User: The target is a bacterial phosphotransferase system lactose/cellobiose-specific IIB subunit.

Target sequence: MKKILVACGTGMATSTMISEKIKGILEEKGIDCVINQCILSEIASNASNVDLIVTSMRVDEEYNAPVLLGTAFLTGINEEEATEKLLEILS

Starting binder: SYEEILREIYEIFEDLWMIIAFLAKRPKNKRSKEELKNLAKEIKDVYNYLVDIIKKGDLSEEEKRKLIKLVKEEADDAIEIIELIIKRN

The two are predicted to dock like this:
Amino acid sequence: MKKILVACGTGMATSTMISEKIKGILEEKGIDCVINQCILSEIASNASNVDLIVTSMRVDEEYNAPVLLGTAFLTGINEEEATEKLLEILS
Amino acid sequence: SYEEILREIYEIFEDLWMIIAFLAKRPKNKRSKEELKNLAKEIKDVYNYLVDIIKKGDLSEEEKRKLIKLVKEEADDAIEIIELIIKRN
Repeated sequence: MKKILVACGTGMATSTMISEKIKGILEEKGIDCVINQCILSEIASNASNVDLIVTSMRVDEEYNAPVLLGTAFLTGINEEEATEKLLEILS
Repeated sequence: SYEEILREIYEIFEDLWMIIAFLAKRPKNKRSKEELKNLAKEIKDVYNYLVDIIKKGDLSEEEKRKLIKLVKEEADDAIEIIELIIKRN
């Protein structure tokens, strides 16, 4: 069971779209996951026990888990590269 | 405050990324290409607006540099992705 935190600016629309895309990818690969969402300012308080943090925008801080920029899952542009990184981190 | 300005930056770019994602999924045609070109111009205006807000903010010079760098990087990323979407047509 992989635990993923998806963080977005102030609305939850982008994090929901990113979460749905990641869930679909991991289901196709047979990887069980739990996805939680928060706003970018709340990452530190929500990241204590997660395997991956996915953000809707660049962040300049380090956390207790790897950070992956998730804009490719939102736009579809460069999605293959982002998927490779996603699976590499979760392997 | 630093946090208020950072929140505004995140809100504005989140809205821009939603528009980019919407346009990336539309059928390719002349109108979609024109809409993407107009969005790239709007992002330049957004960059200038946010830089002005940051410079006028009650912030340290280090805080100003950090926020301007963030805005520049997000604007550059957004414009680059828009250009890739246009080129795909």

Reply: Every structure and outcome here is computed, and none rests on a binding measurement.

User: What does A21S/K66H do to the binder?

Reply: It is predicted to bind about as tightly, so the parent sequence stays. On the first helix, Ser21 keeps alanine's contact with target Leu74 and adds a hydrogen bond to its backbone. On the third, His66 hydrogen-bonds to target Asp60, which lysine only grazed. These extra bonds bring no evident gain.

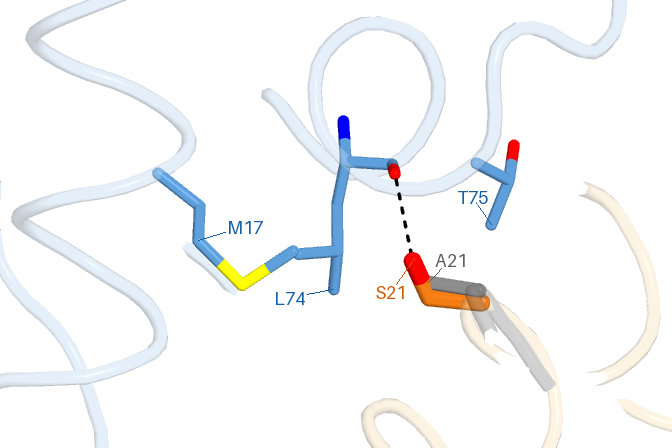
A21S beside target Met17, Leu74 and Thr75, with the old side chain gray, the new one orange and target residues blue. Here and below, any dashes link polar atoms that lie close in one sampled model; the text counts only contacts that most of the models share.

User: What about R7Q/E14T/W17S?

Reply: The variant is far less likely to bind, by the model, and has no reliable pose. In the parent, Arg7 is peripheral, but Glu14 hydrogen-bonds to target Thr14 and the backbone of Gly9 and Thr10, while Trp17 lies against target Thr71 and Thr75. Losing either the carboxylate or the large ring could explain the result.

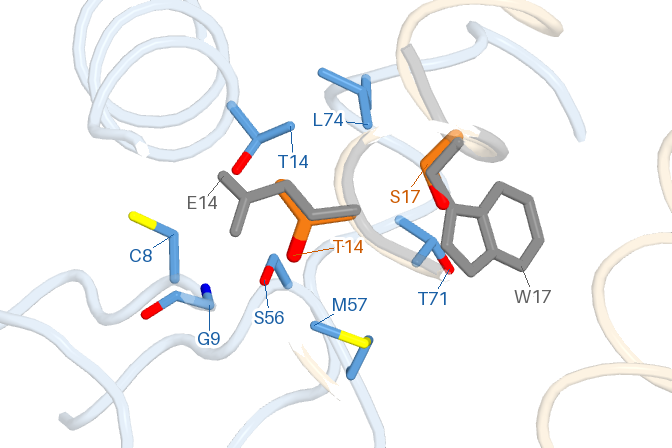
E14T and W17S, overlaid on the parent's pose, near target Gly9, Thr14 and Thr71.

User: And R7S/W17Y/I81M?

Reply: This is far inferior by the score, with no dependable placement. Tyrosine may cover the two target threonines less well than tryptophan, and flexible methionine may fit target Ile77 less well than the third helix's Ile81. The effects cannot be separated.

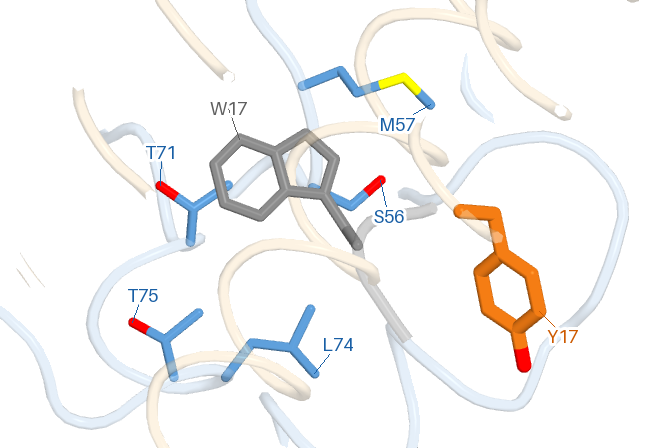
W17Y, overlaid on the parent's pose, near target Thr71, Leu74 and Thr75.

User: How does E62K/I81T fare?

Reply: It is predicted to bind much more weakly, and its pose is uncertain. Binder Glu62 has no stable target contact, so the likelier cause is polar threonine replacing Ile81 against the target's hydrophobic Ile77, though the charge reversal may contribute.

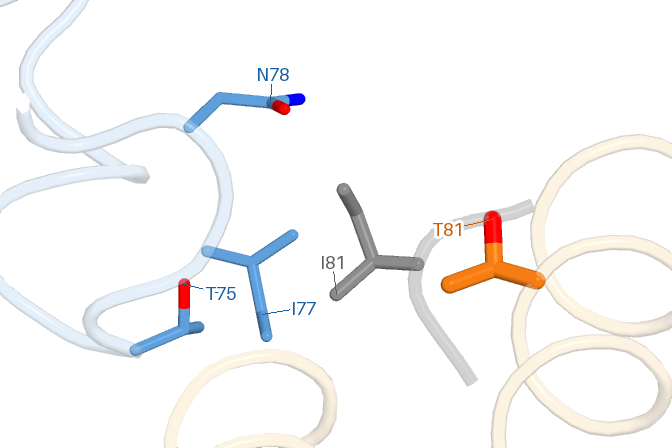
I81T, overlaid on the parent's pose, near target Thr75, Ile77 and Asn78.

User: What happens with Y10R/E14T/I85Y?

Reply: By the model, binding is far less likely, and no convincing complex forms. The parent's Tyr10 rests on target Leu40 and Met57, a nonpolar patch that probably suits arginine poorly. The Glu14 carboxylate also goes, and bulky tyrosine replaces Ile85 against target Ile77.

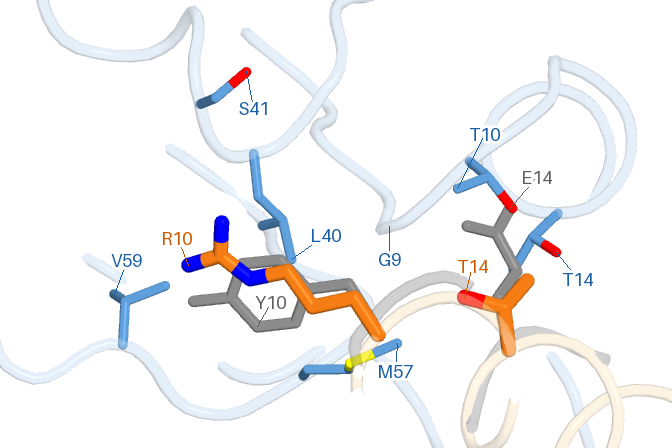
E14T and Y10R near target Gly9, Thr10, Leu40 and Met57.

User: What does F13I/E14D do?

Reply: The variant is predicted to bind more tightly and becomes the parent sequence. Ile13 touches target Met57, as phenylalanine did. Asp14 keeps the backbone hydrogen bonds to target Gly9 and Thr10 but trades the bond to Thr14 for one to Ser56. Binder Ala24 also reaches target Thr75. Backbone NH groups in loops often hold anions, and the shorter acid may fit this loop better, though neither substitution is tested alone.

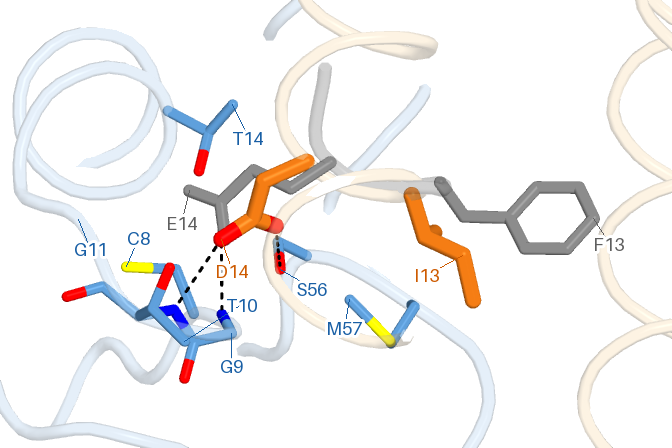
E14D and F13I near target Gly9, Thr10, Ser56 and Met57.

User: And E11Q/D14N on that parent?

Reply: The result is far inferior by the score. Gln11 makes fuller contact with target Thr10 than glutamate did. Asn14 hydrogen-bonds to target Thr10 and Thr14, but aspartate's bonds to the Gly9 backbone and Ser56 disappear. Since the two are similar in size, the loop probably favors the negative charge.

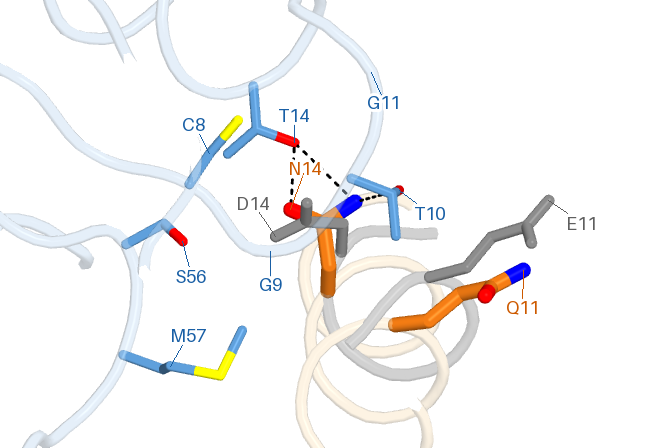
D14N and E11Q near target Gly9, Thr10, Thr14 and Ser56.

User: What comes of A21K/L70R?

Reply: Binding is predicted to be weaker. Arg70 forms salt bridges with target Asp60 and Glu61, where leucine only brushed Arg58. However, Lys21 contacts target Met17 and Leu74 instead of Leu74 and Thr75, and binder Asp14 loses touch with target Thr14. A long, charged side chain may be awkward in alanine's place.

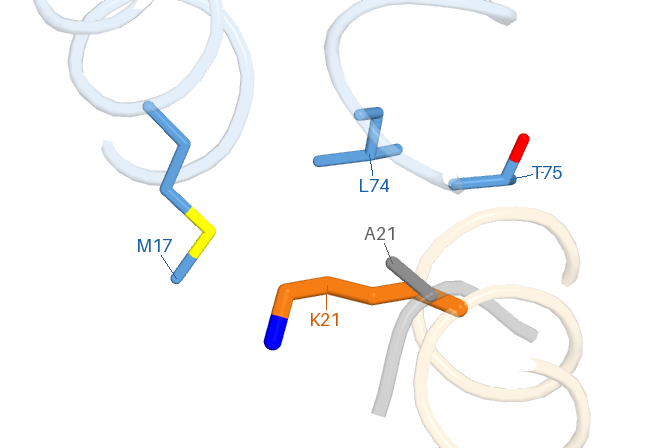
A21K beside target Met17, Leu74 and Thr75.

User: What about G57A alone?

Reply: It is superior by the score and is carried forward. This binder loop position makes no lasting target contact with either residue, so contacts do not explain the gain. Alanine might make the loop less flexible.

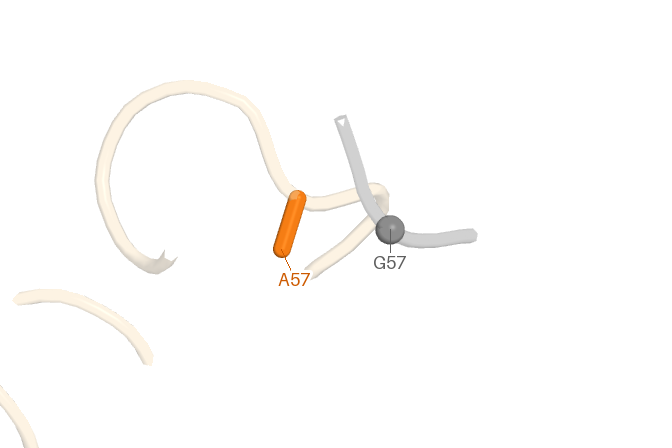
G57A, with no target residue close enough to draw.

User: How does I5L/D58N/I81V compare?

Reply: It is about as likely to bind, by the model, and the parent stays. Binder positions 5 and 58 remain off the interface, while Val81 keeps the contact with target Ile77. Valine is shaped like threonine but nonpolar, which suggests that hydrophobicity matters here.

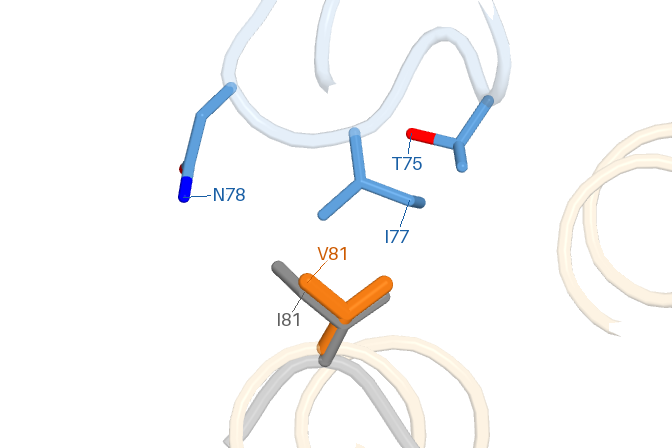
I81V near target Thr75, Ile77 and Asn78.

User: And D14L/M18I?

Reply: Predicted binding is much weaker, with no trustworthy pose. Leucine's side chain cannot make aspartate's hydrogen bonds to the target loop. Branched isoleucine may also fail to match the reach of Met18 across target Thr14 and Met17.

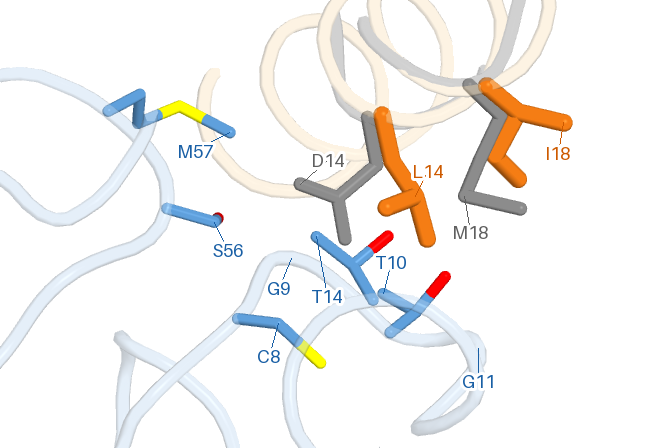
D14L and M18I, overlaid on the parent's pose, near target Gly9, Thr10, Thr14 and Ser56.

User: What does L50Y/E80K/K87A do?

Reply: The model makes this variant more likely to bind, and it becomes the parent sequence. Position 50, on the second helix, and positions 80 and 87, on the third, have no consistent target contact before or after. Binder Ala24 even loses contact with target Ile77, and binder Lys25 its hydrogen bond to the target Leu74 backbone. The contacts leave the gain unexplained.

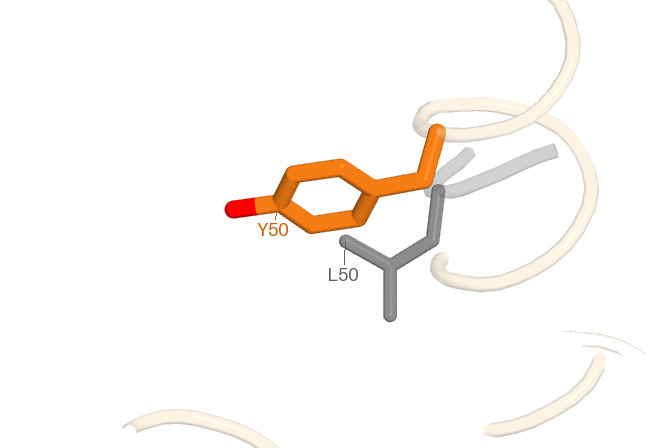
L50Y, with no target residue close enough to draw.

User: What about Y10S/D14H/R88Q?

Reply: By the score, it is far inferior. Ser10 still touches target Gly9 and Met57 but misses Leu40. His14 lies against target Gly11 and Thr14 without aspartate's hydrogen bonds, a plausible major loss. Binder position 88 only skims target Ile77 either way.

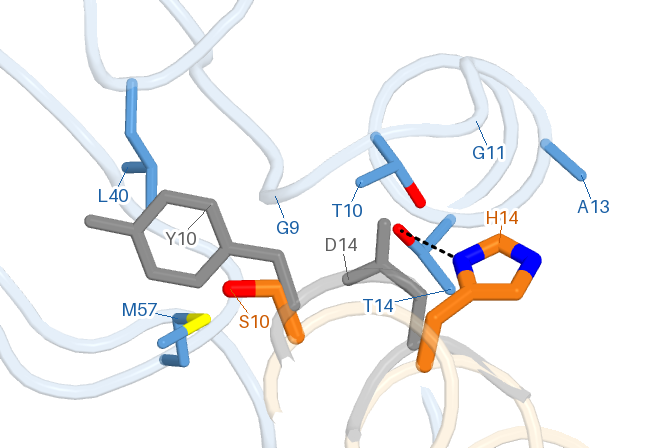
D14H and Y10S near target Gly11, Thr14, Leu40 and Met57.

User: How does E74N/D77N/I81L fare?

Reply: It is predicted to bind more weakly. Asn74 keeps the hydrogen bond to the target Arg58 backbone but loses contact with Met57. Neutral Asn77 touches Arg58 without aspartate's salt bridge, which may account for part of the decline. Leu81 reaches target Thr75 as well as Ile77, while binder Leu84 loses its contact with Ile77.

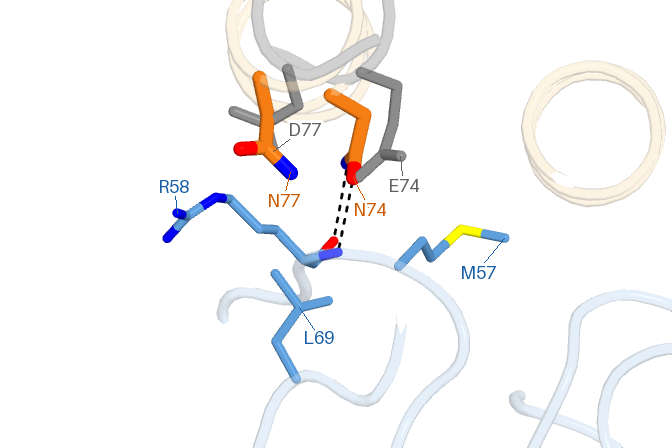
E74N and D77N near target Met57, Arg58 and Leu69.

User: And I19A/K25H?

Reply: The two designs are about level by the score, so the parent is kept. Binder position 19 stays clear of the target. His25 rests on target Thr75, whereas lysine only brushed Met17 and Leu74, but this contact seems to add little.

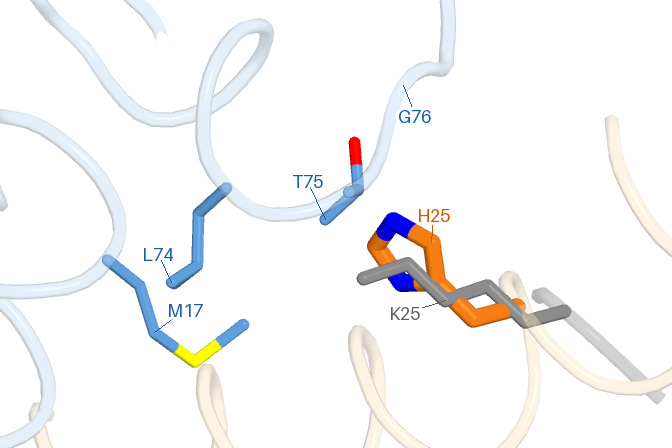
K25H near target Met17, Leu74 and Thr75.

User: What does E11K do alone?

Reply: Predicted binding is essentially unchanged, and the parent stays. Both residues only graze target Thr10. Tolerance of a charge reversal here supports the inference that D14N caused the decline seen with E11Q/D14N.

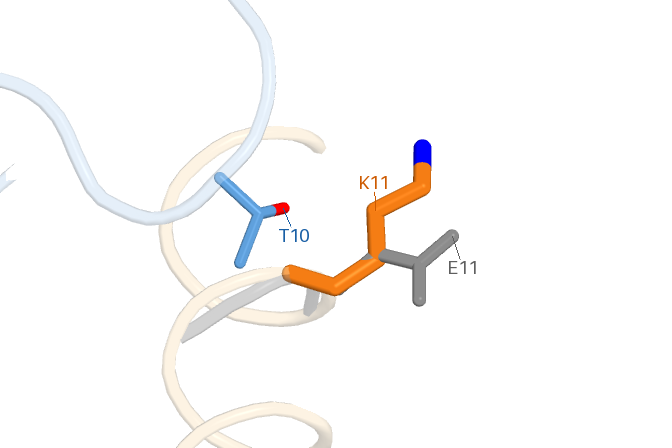
E11K beside target Thr10.

User: What happens with A21Q/D77I/L84Y?

Reply: This variant is much less likely to bind, by the model. Gln21 adds target Met17 to alanine's contacts and, like lysine, may be too long. Isoleucine at binder position 77 touches target Arg58 but cannot form the salt bridge. Tyr84 meets target Ile77, as leucine did. The share of each substitution is unclear.

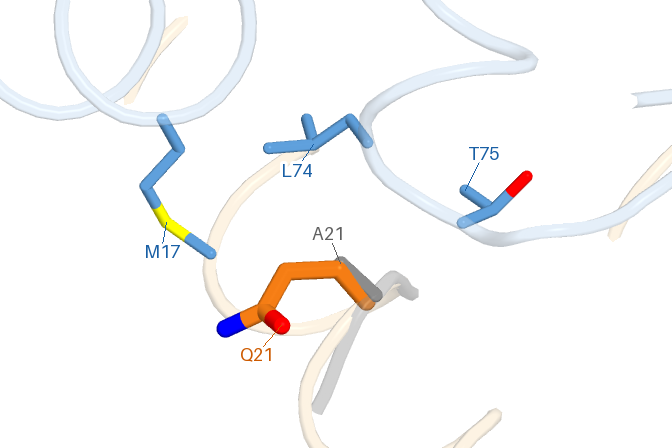
A21Q beside target Met17, Leu74 and Thr75.

User: And Y10K/K25Y/R88T?

Reply: It is predicted to bind far more weakly. Lys10 touches the same target residues as tyrosine, Gly9, Leu40 and Met57, but a charged, flexible chain probably suits that patch less than a ring does. Tyr25 gains contact with target Thr75, and Thr88 gives up arginine's faint contact with target Ile77. Either could also contribute.

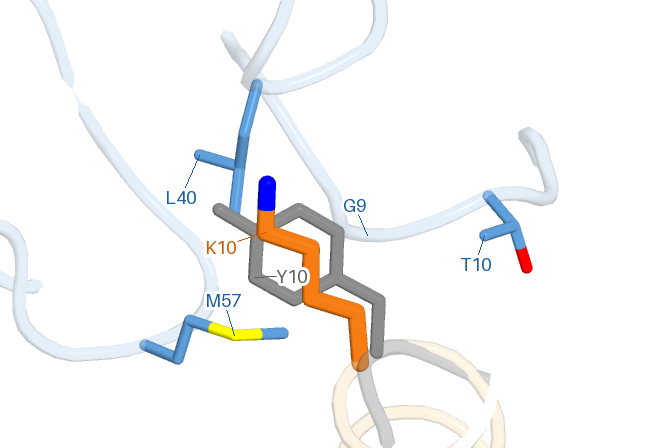
Y10K near target Gly9, Thr10, Leu40 and Met57.

User: Which design is best overall?

Reply: The one carrying F13I/E14D/L50Y/G57A/E80K/K87A. It is far superior to the starting binder by the score, and its interface is predicted with confidence.

Its sequence is: SYEEILREIYEIIDDLWMIIAFLAKRPKNKRSKEELKNLAKEIKDVYNYYVDIIKKADLSEEEKRKLIKLVKEEADDAIKIIELIIARN

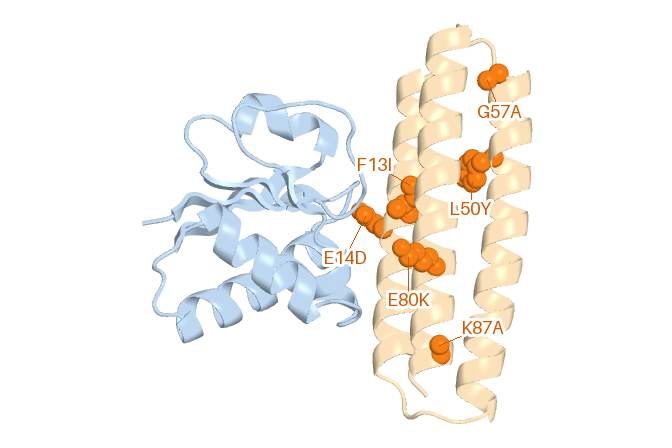
The final complex, with the target pale blue, the binder pale orange and side chains that differ from the start as orange spheres.

User: What does this target want from a binder?

Reply: The predictions favor an acid at binder position 14, hydrogen-bonding to the backbone of target Gly9 and Thr10. The best design uses aspartate, which also reaches Ser56. Every variant with threonine, asparagine, leucine or histidine there fares far worse, although each carries other substitutions.

Around that anchor, they favor large hydrophobic side chains on the first helix: Tyr10 against target Leu40 and Met57, Ile13 against Met57, Trp17 against Thr71 and Thr75, and Met18 against Thr14 and Met17. Position 21 appears to need something small, alanine or serine, beside target Leu74.

On the third helix, they favor Glu74 at the backbone of target Arg58 and Asp77 paired with its side chain. Binder Ile81, Leu84 and Ile85 form a nonpolar cover for target Ile77, with valine tolerated at 81.

The changes to avoid, judging from combined substitutions, are removing those acids, replacing the aromatics at 10 and 17, lengthening position 21 and making position 81 polar. Extra contacts at the rim bring no clear predicted benefit, while substitutions away from the interface can help.